# Varying a minibinder against an ANTAR domain protein

A surface that mixes exposed leucines with charged side chains poses an awkward chemical problem. A binder has to cover the oily patches without cutting the nearby charges off from water, unless it can offer them a partner. The target here, an ANTAR domain-containing protein from Rhodospirillales, presented such a site.

All structures and effects on binding below were computed, reflecting how a structure prediction model judged each interface, and none was measured.

Target sequence: MPVDPAQVFRTATDLLRRHGRLAVELAEEEVQSVARAGDLPALDLALLVLTEIERHQGRSSTPVT

Starting binder, 81 residues: SAKLEALLENFQTLLESILQNGDFELIDDLEQAFLDIIDELEEMAEEGYDPEEVEYLKRQHRHKYRVVMNAIKEAIAKAQQ

Modelled complex:
């Protein structure tokens, strides 16, 4: 099933609200965890959530490497 | 685009075979599927799609590819223990 953009936004916002600056680290950890588990729908969601969190912190449009 | 969607489906199918079934002989096919996605995105930019959106999608797929290759490397290492 395609990833629901509203779910991405809600998940990213919840992480930012609950964890502040740690949200990026937690999202990165989730990406690695679901990839190791082979949970591919969860991986797609986790990557989009990480990207959304980075966007909220002003990093998505800046070439940082 | 219907072509991009087909390419994404092919990548997903290969990835499932590798990570869930241990079909490591498909890794070269996975790499080619990734390159096909990037090529299609570049063609879309030449066809007039928004260049910023195209670059965002390329970055997303390159990031996903890096993450999955690391997971595959770990799976291979565990299979050899």
């Amino acid at each position: 099933m395609p990833v629901d953009p509203a779910q991405v936004f809600r998940t990213a916002t919840d992480l930012l609200r609950r964890h502040g600056r740690l949200a990026v680290e937690l999202a990165e950890e989730e990406v690695q965890s679901v990839a190791r588990a082979g949970d591919l729908p969860a991986l797609d969601l986790a990557l989009l959530v990480l990207t959304e969190i980075e966007r909220h912190q002003g990093r998505s449009s800046t070439p940082v490497t | 685009s219907a072509k991009l969607e087909a390419l994404l489906e092919n990548f997903q199918t290969l990835l499932e075979s590798i990570l869930q079934n241990g079909d490591f002989e498909l890794i070269d096919d996975l790499e080619q599927a990734f390159l096909d996605i990037i090529d299609e995105l570049e063609e879309m930019a030449e066809e007039g799609y928004d260049p910023e959106e195209v670059e965002y999608l390329k970055r997303q797929h390159r990031h996903k590819y890096r993450v999955v290759m690391n997971a595959i490397k770990e799976a291979i290492a565990k299979a050899q223990q």

The binder's helix 3 lay along the target's helices, touching V31, A35, R36, D44, L47, L50 and T51, while its helix 1 met target L40. Each design was built from and compared with the reference, the best design up to that point.

## Design 1: Q60F and H63R

In binder helix 3, Q60 only grazed target L48, and H63 rested on target L47 and L50. With both replaced, the design came out far ahead in the prediction and became the reference.

F60 covered target L47 and L48, while R63 kept the histidine's contacts and added a salt bridge to target E54. A nonpolar ring suits leucines and arginine complements glutamate, so either or both could explain the gain.

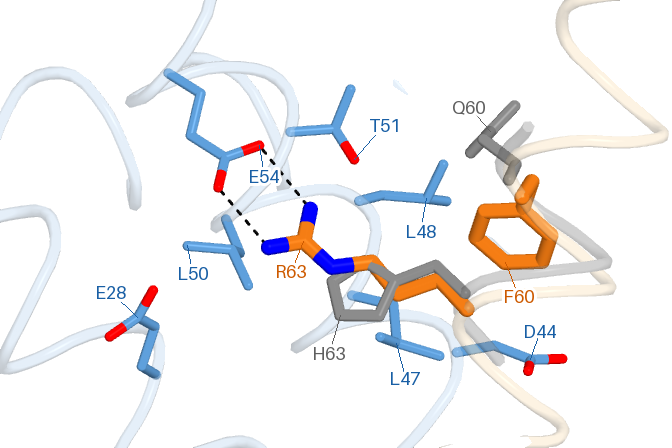
Q60F and H63R near target L47, L48, L50 and E54, with old side chains gray, new ones orange and target residues blue. Dashes in these pictures mark polar contacts in a single prediction; only those that persist from model to model count as bonds in the text.

## Design 2: G48E and F60L

Binder G48 sat in a loop with no lasting target contact, whereas F60 lay against target L47 and L48. The design scored below the reference.

E48 stayed off the target, and L60 reached only target L48. The smaller side chain probably covered too little of the leucine patch, although losing a flexible loop glycine may also have mattered.

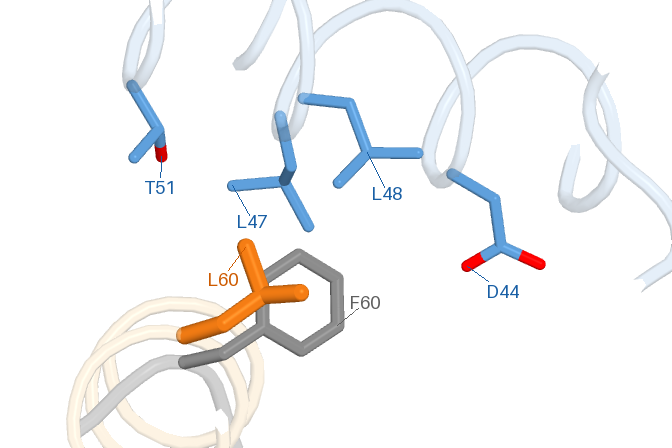
F60L beside target D44, L47, L48 and T51.

## Design 3: L15K and E16I

In binder helix 1, L15 and E16 both leaned on target L40. Replacing them was predicted to weaken binding greatly.

Both new residues still touched that leucine, and K15 formed a salt bridge with target D44. That aspartate already had a partner in binder K64, so a second charge may not have repaid the cost of partly burying it.

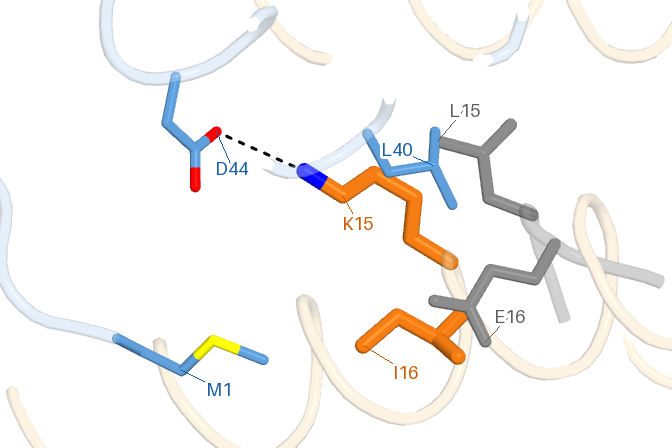
L15K and E16I near target M1, L40 and D44.

## Design 4: A71Q and E74W

Toward the end of binder helix 3, A71 touched target A35 and E74 formed a salt bridge with target R36. This design ranked lower than the reference.

Q71 still met target A35, but W74 found no stable partner and the binder shifted. The lost charge pair and the extra bulk at position 71 were both plausible causes.

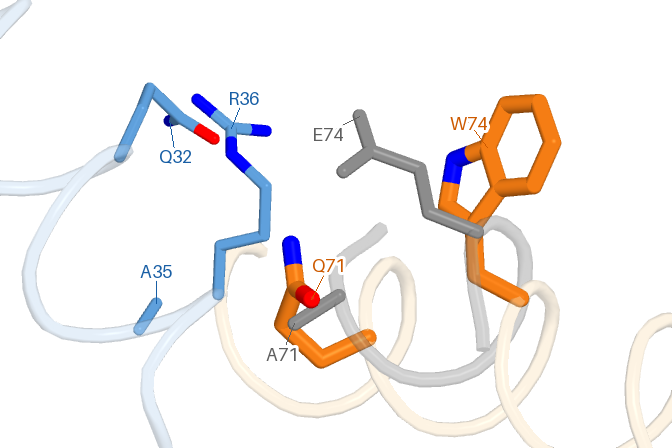
A71Q and E74W opposite target Q32, A35 and R36.

## Design 5: E52V and K64M

Binder E52, in helix 3, had no consistent target contact. K64 lay across target L43 and L47 and paired with D44. Together the substitutions were predicted to be neutral, and neither was kept.

V52 remained out of contact. M64 lost the salt bridge but touched target L40, L43 and L47, and helix 1 rearranged its contacts. Added nonpolar packing may have offset the missing charge pair.

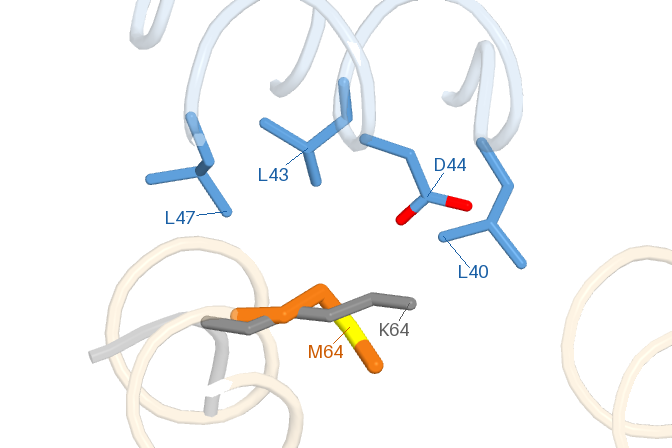
K64M among target L40, L43, D44 and L47.

## Design 6: A71Y

The small side chain of binder A71 sat against target A35. With tyrosine in its place, the design scored far below the reference.

Y71 reached target A35, R36 and G38, but elsewhere binder Q12 lost target L40 and K64 lost target L43. The ring probably needed more room than this close approach allowed, disturbing packing farther away.

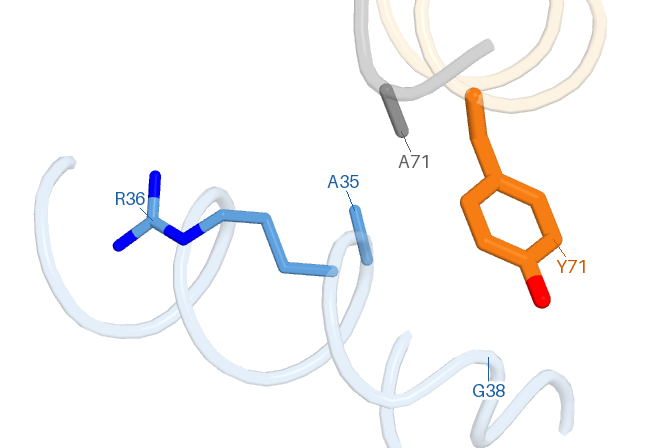
A71Y next to target A35, R36 and G38.

## Design 7: Y56Q and R63F

Binder Y56, in helix 3, brushed target L48 and T51, while R63 touched target L47 and L50 and paired with E54. The design came out behind in the prediction.

Q56 made only glancing contact with target P63. F63 kept both leucine contacts but could not form the salt bridge, a likely cost, though the substitutions were not tested separately.

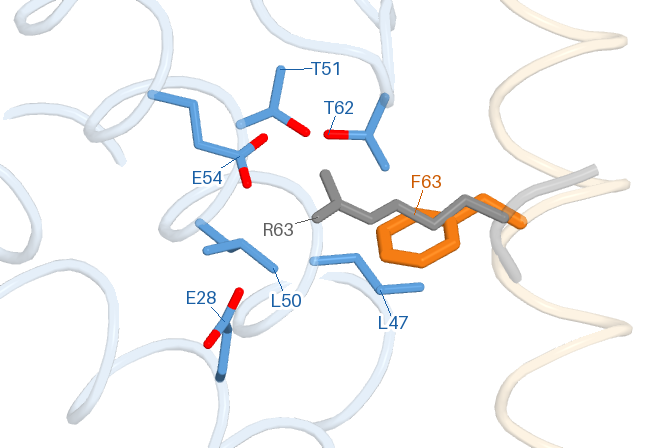
R63F near target L47, L50 and E54.

## Design 8: Q12F and F60W

Binder Q12, in helix 1, touched target L40, and F60 covered target L47 and L48. Enlarging both was predicted to be strongly deleterious.

The binder adopted a different pose, with F12 on target T51 and W60 on target E54. Presumably the original arrangement could not accommodate one or both of the new side chains.

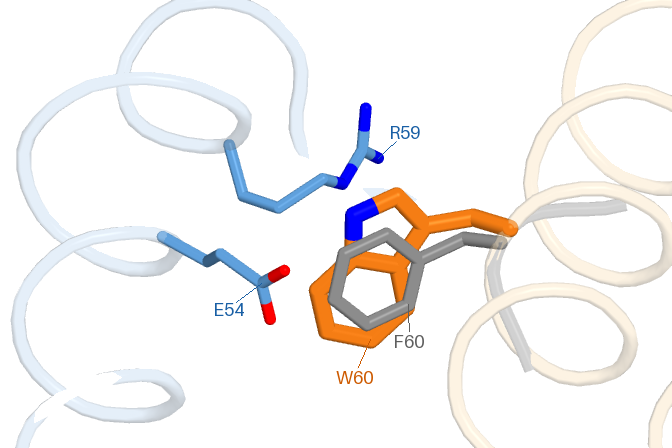
F60W near target E54 and R59, with the old binder laid onto the new pose.

## Design 9: Y56F

Binder Y56 made only marginal contact with target L48 and T51. Removing its hydroxyl was predicted to strengthen binding, and Y56F joined the reference.

F56 settled against both target residues. A hydroxyl is costly to bury without a hydrogen-bonding partner, so the plain ring could probably sit closer to this largely nonpolar surface.

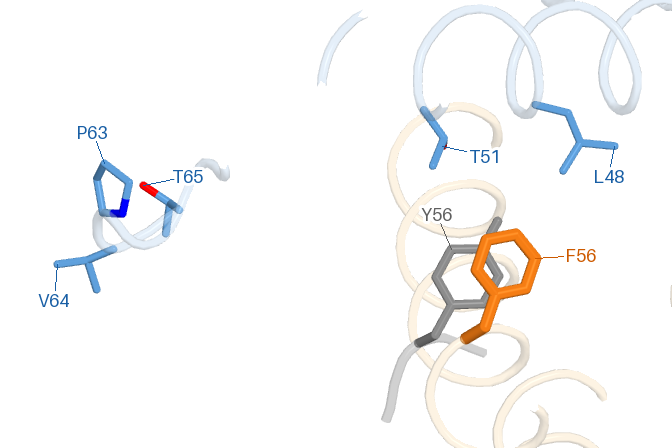
Y56F beside target L48 and T51.

## Design 10: R63A and K64Q

Binder R63 and K64 lay over the target's leucines and formed salt bridges with its E54 and D44, respectively. The double substitution ranked far lower than the reference.

The binder could not be placed reliably, leaving no new contacts to interpret. Removing both positive charges, along with arginine's long nonpolar stem, may have left the middle of helix 3 poorly anchored.

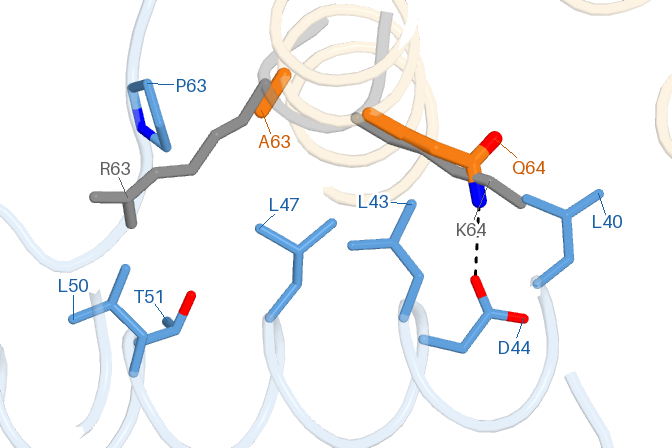
R63A and K64Q with target L43, D44, L47 and L50.

## Design 11: F56W and R63Y

Binder F56 rested on target L48 and T51, and R63 spanned target L47, L50 and E54. This design came out far behind in the prediction.

W56 kept its predecessor's contacts and added target V64, while Y63 retained the leucines but lost the salt bridge. As in design 7, the missing charge pair was a likely cause, though tryptophan's bulk could have contributed.

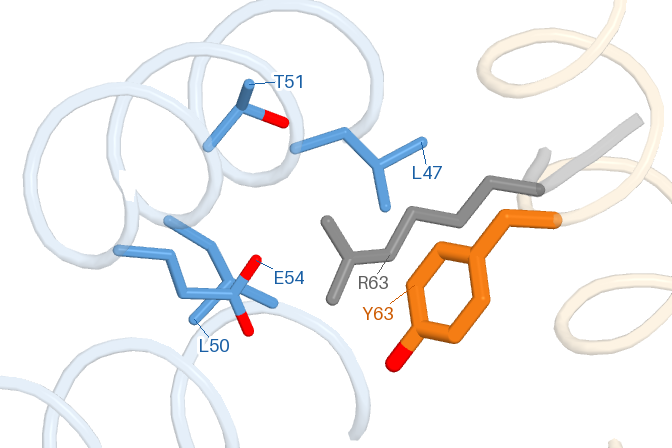
R63Y facing target L47, L50, T51 and E54.

## Design 12: T13A and K64Y

Binder T13, in helix 1, had no persistent target contact, whereas K64 engaged target L43, D44 and L47. The pair was predicted to weaken binding substantially.

A13 stayed off the target. Y64 kept the leucine contacts and hydrogen-bonded to target D44, but binder F56 lost target L48 and F60 lost target D44. The rigid ring may have displaced its neighbors along the helix.

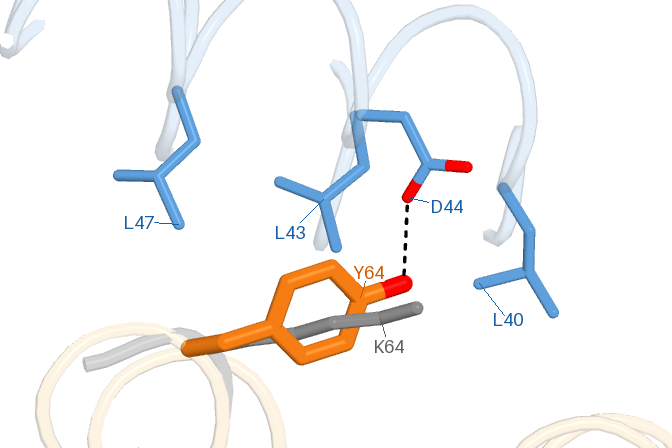
K64Y near target L43, D44 and L47.

## Design 13: K64I and E74M

Binder K64 paired with target D44 beside L43 and L47, and E74 paired with target R36. The design scored far below the reference.

No reliable binding arrangement emerged. Since design 5 had tolerated an uncharged residue at position 64, the trouble may have been isoleucine's branched shape, the loss of E74, or two salt bridges disappearing at once.

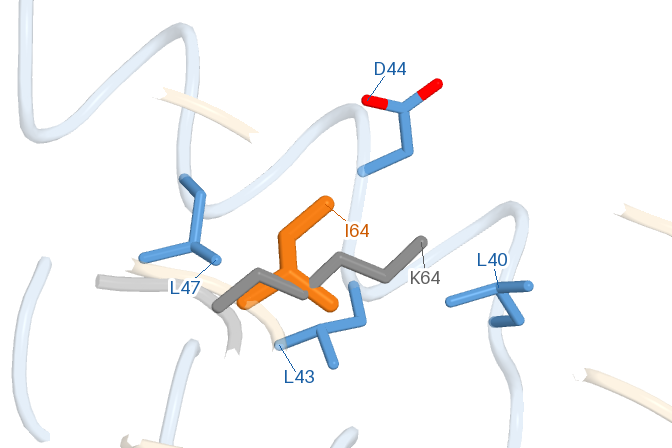
K64I with target L40, L43, D44 and L47.

## Design 14: L15I and E16Y

Binder L15 and E16 both contacted target L40. The design ranked about level with the reference, which stayed unchanged.

I15 and Y16 met the same leucine and gained no other partners. Unlike design 3, this one kept position 15 nonpolar, which may explain why it was tolerated.

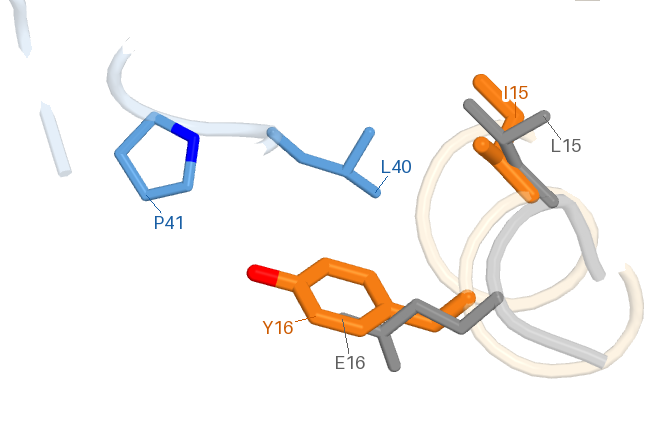
L15I and E16Y beside target L40 and P41.

## Design 15: Q12T and L15G

Binder Q12 and L15 sat about a helical turn apart, each against target L40. Shrinking both was predicted to be beneficial, and both substitutions entered the reference.

T12 kept its contact, while G15 only skimmed the leucine. Binder L19 and Q20 now met G38 in a target loop, with Q20 hydrogen-bonding to its backbone. Less bulk probably let helix 1 approach the loop, although neither substitution could be credited alone.

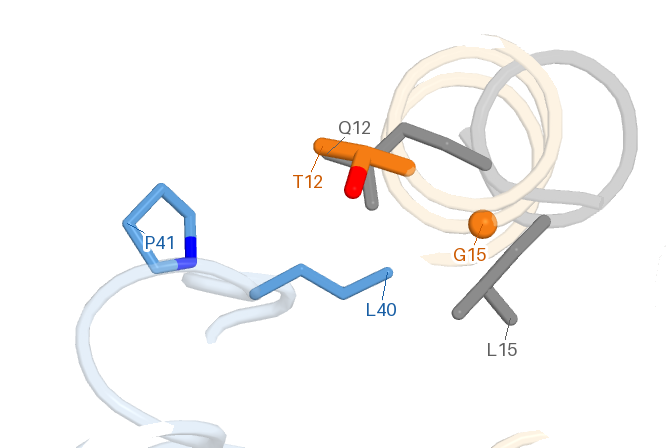
Q12T and L15G near target L40 and P41.

## Design 16: G15V and L19F

Binder G15 hardly reached target L40, and L19 lay against target G38. With larger residues at both positions, the design ranked lower.

V15 packed against target L40 and F19 against G38, but binder E16 lost target L40, and Q20 lost its packing and hydrogen bond at target G38. The added bulk seemed to hold helix 1 away.

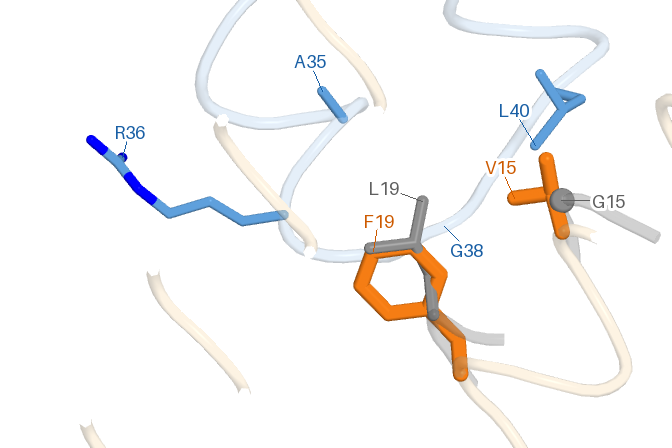
G15V and L19F opposite target A35, R36, G38 and L40.

## Design 17: K3R and S17A

Neither K3 nor S17, both in binder helix 1, had a lasting target contact. Replacing them was predicted to be neutral, and the reference stood.

R3 and A17 also stayed clear of the target, consistent with mild changes outside the interface having little effect.

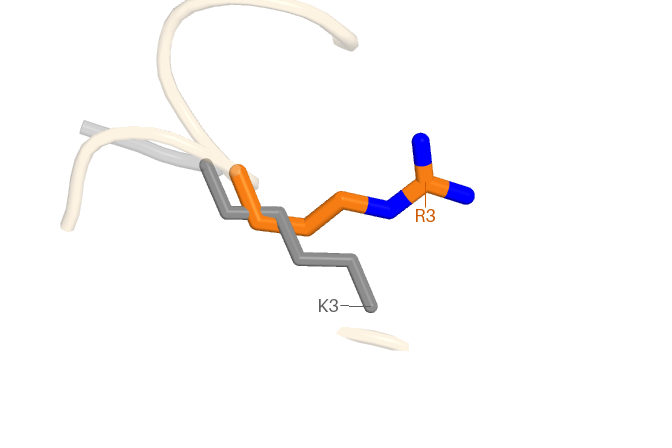
K3R, with no target residue close enough to be drawn.

## Design 18: T12W and Q20Y

Binder T12 touched target L40, while Q20 rested on target G38 and hydrogen-bonded to its backbone. The design scored below the reference.

W12 reached target L40 and P41, but Y20 merely grazed target A37. The extra packing apparently failed to compensate for the lost hydrogen bond, or itself crowded the helix.

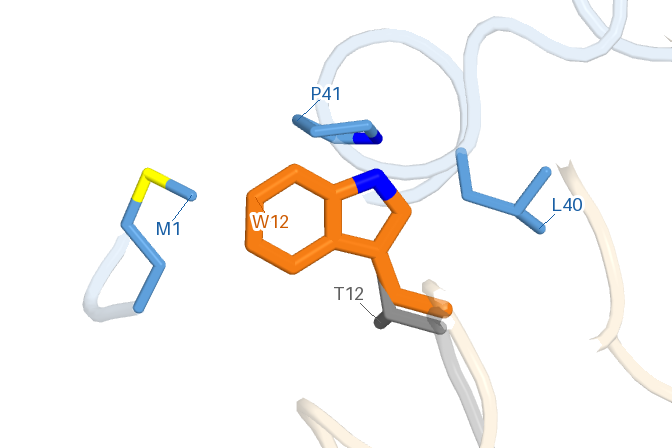
T12W near target M1, L40 and P41.

## The resulting binder

Design 15 was the best overall, carrying Q12T, L15G, Y56F, Q60F and H63R. It ranked far higher than the starting binder, and its interface was predicted with confidence.

Final sequence: SAKLEALLENFTTLGESILQNGDFELIDDLEQAFLDIIDELEEMAEEGYDPEEVEFLKRFHRRKYRVVMNAIKEAIAKAQQ

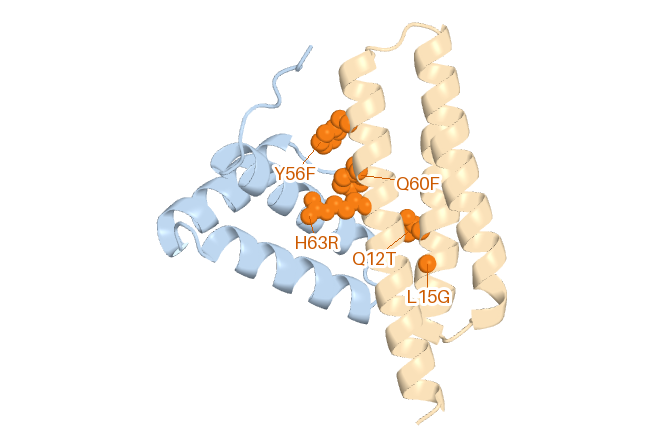
The final complex, with the target pale blue, the binder pale orange and side chains that differ from the start as orange spheres.

## What this target wants from a binder

On binder helix 3, the predictions favored phenylalanines at positions 56 and 60, covering target L47, L48 and T51. Only Y56F was tested alone, but designs with either leucine or tryptophan at 60 fell behind, suggesting that size mattered as well as hydrophobicity.

They also favored complementary charges around that patch: binder R63 for target E54, K64 for target D44, and E74 for target R36. Every design that replaced R63 or E74 ranked lower, always alongside another substitution. Position 64 seemed to need a long, flexible side chain with a nonpolar stretch, since methionine was tolerated. Farther along, binder V67 supplied nonpolar contact with target V31 and L43, and a small A71 suited target A35.

On helix 1, the preferred combination was small residues at 12 and 15 beside target L40, with L19 and a hydrogen-bonding Q20 at target G38.

The predictions argued against bulk at binder position 71, aromatic rings in place of the charges at 63 and 64, and crowding where helix 1 met the target loop. A larger side chain often gained contacts of its own while the design as a whole ranked lower.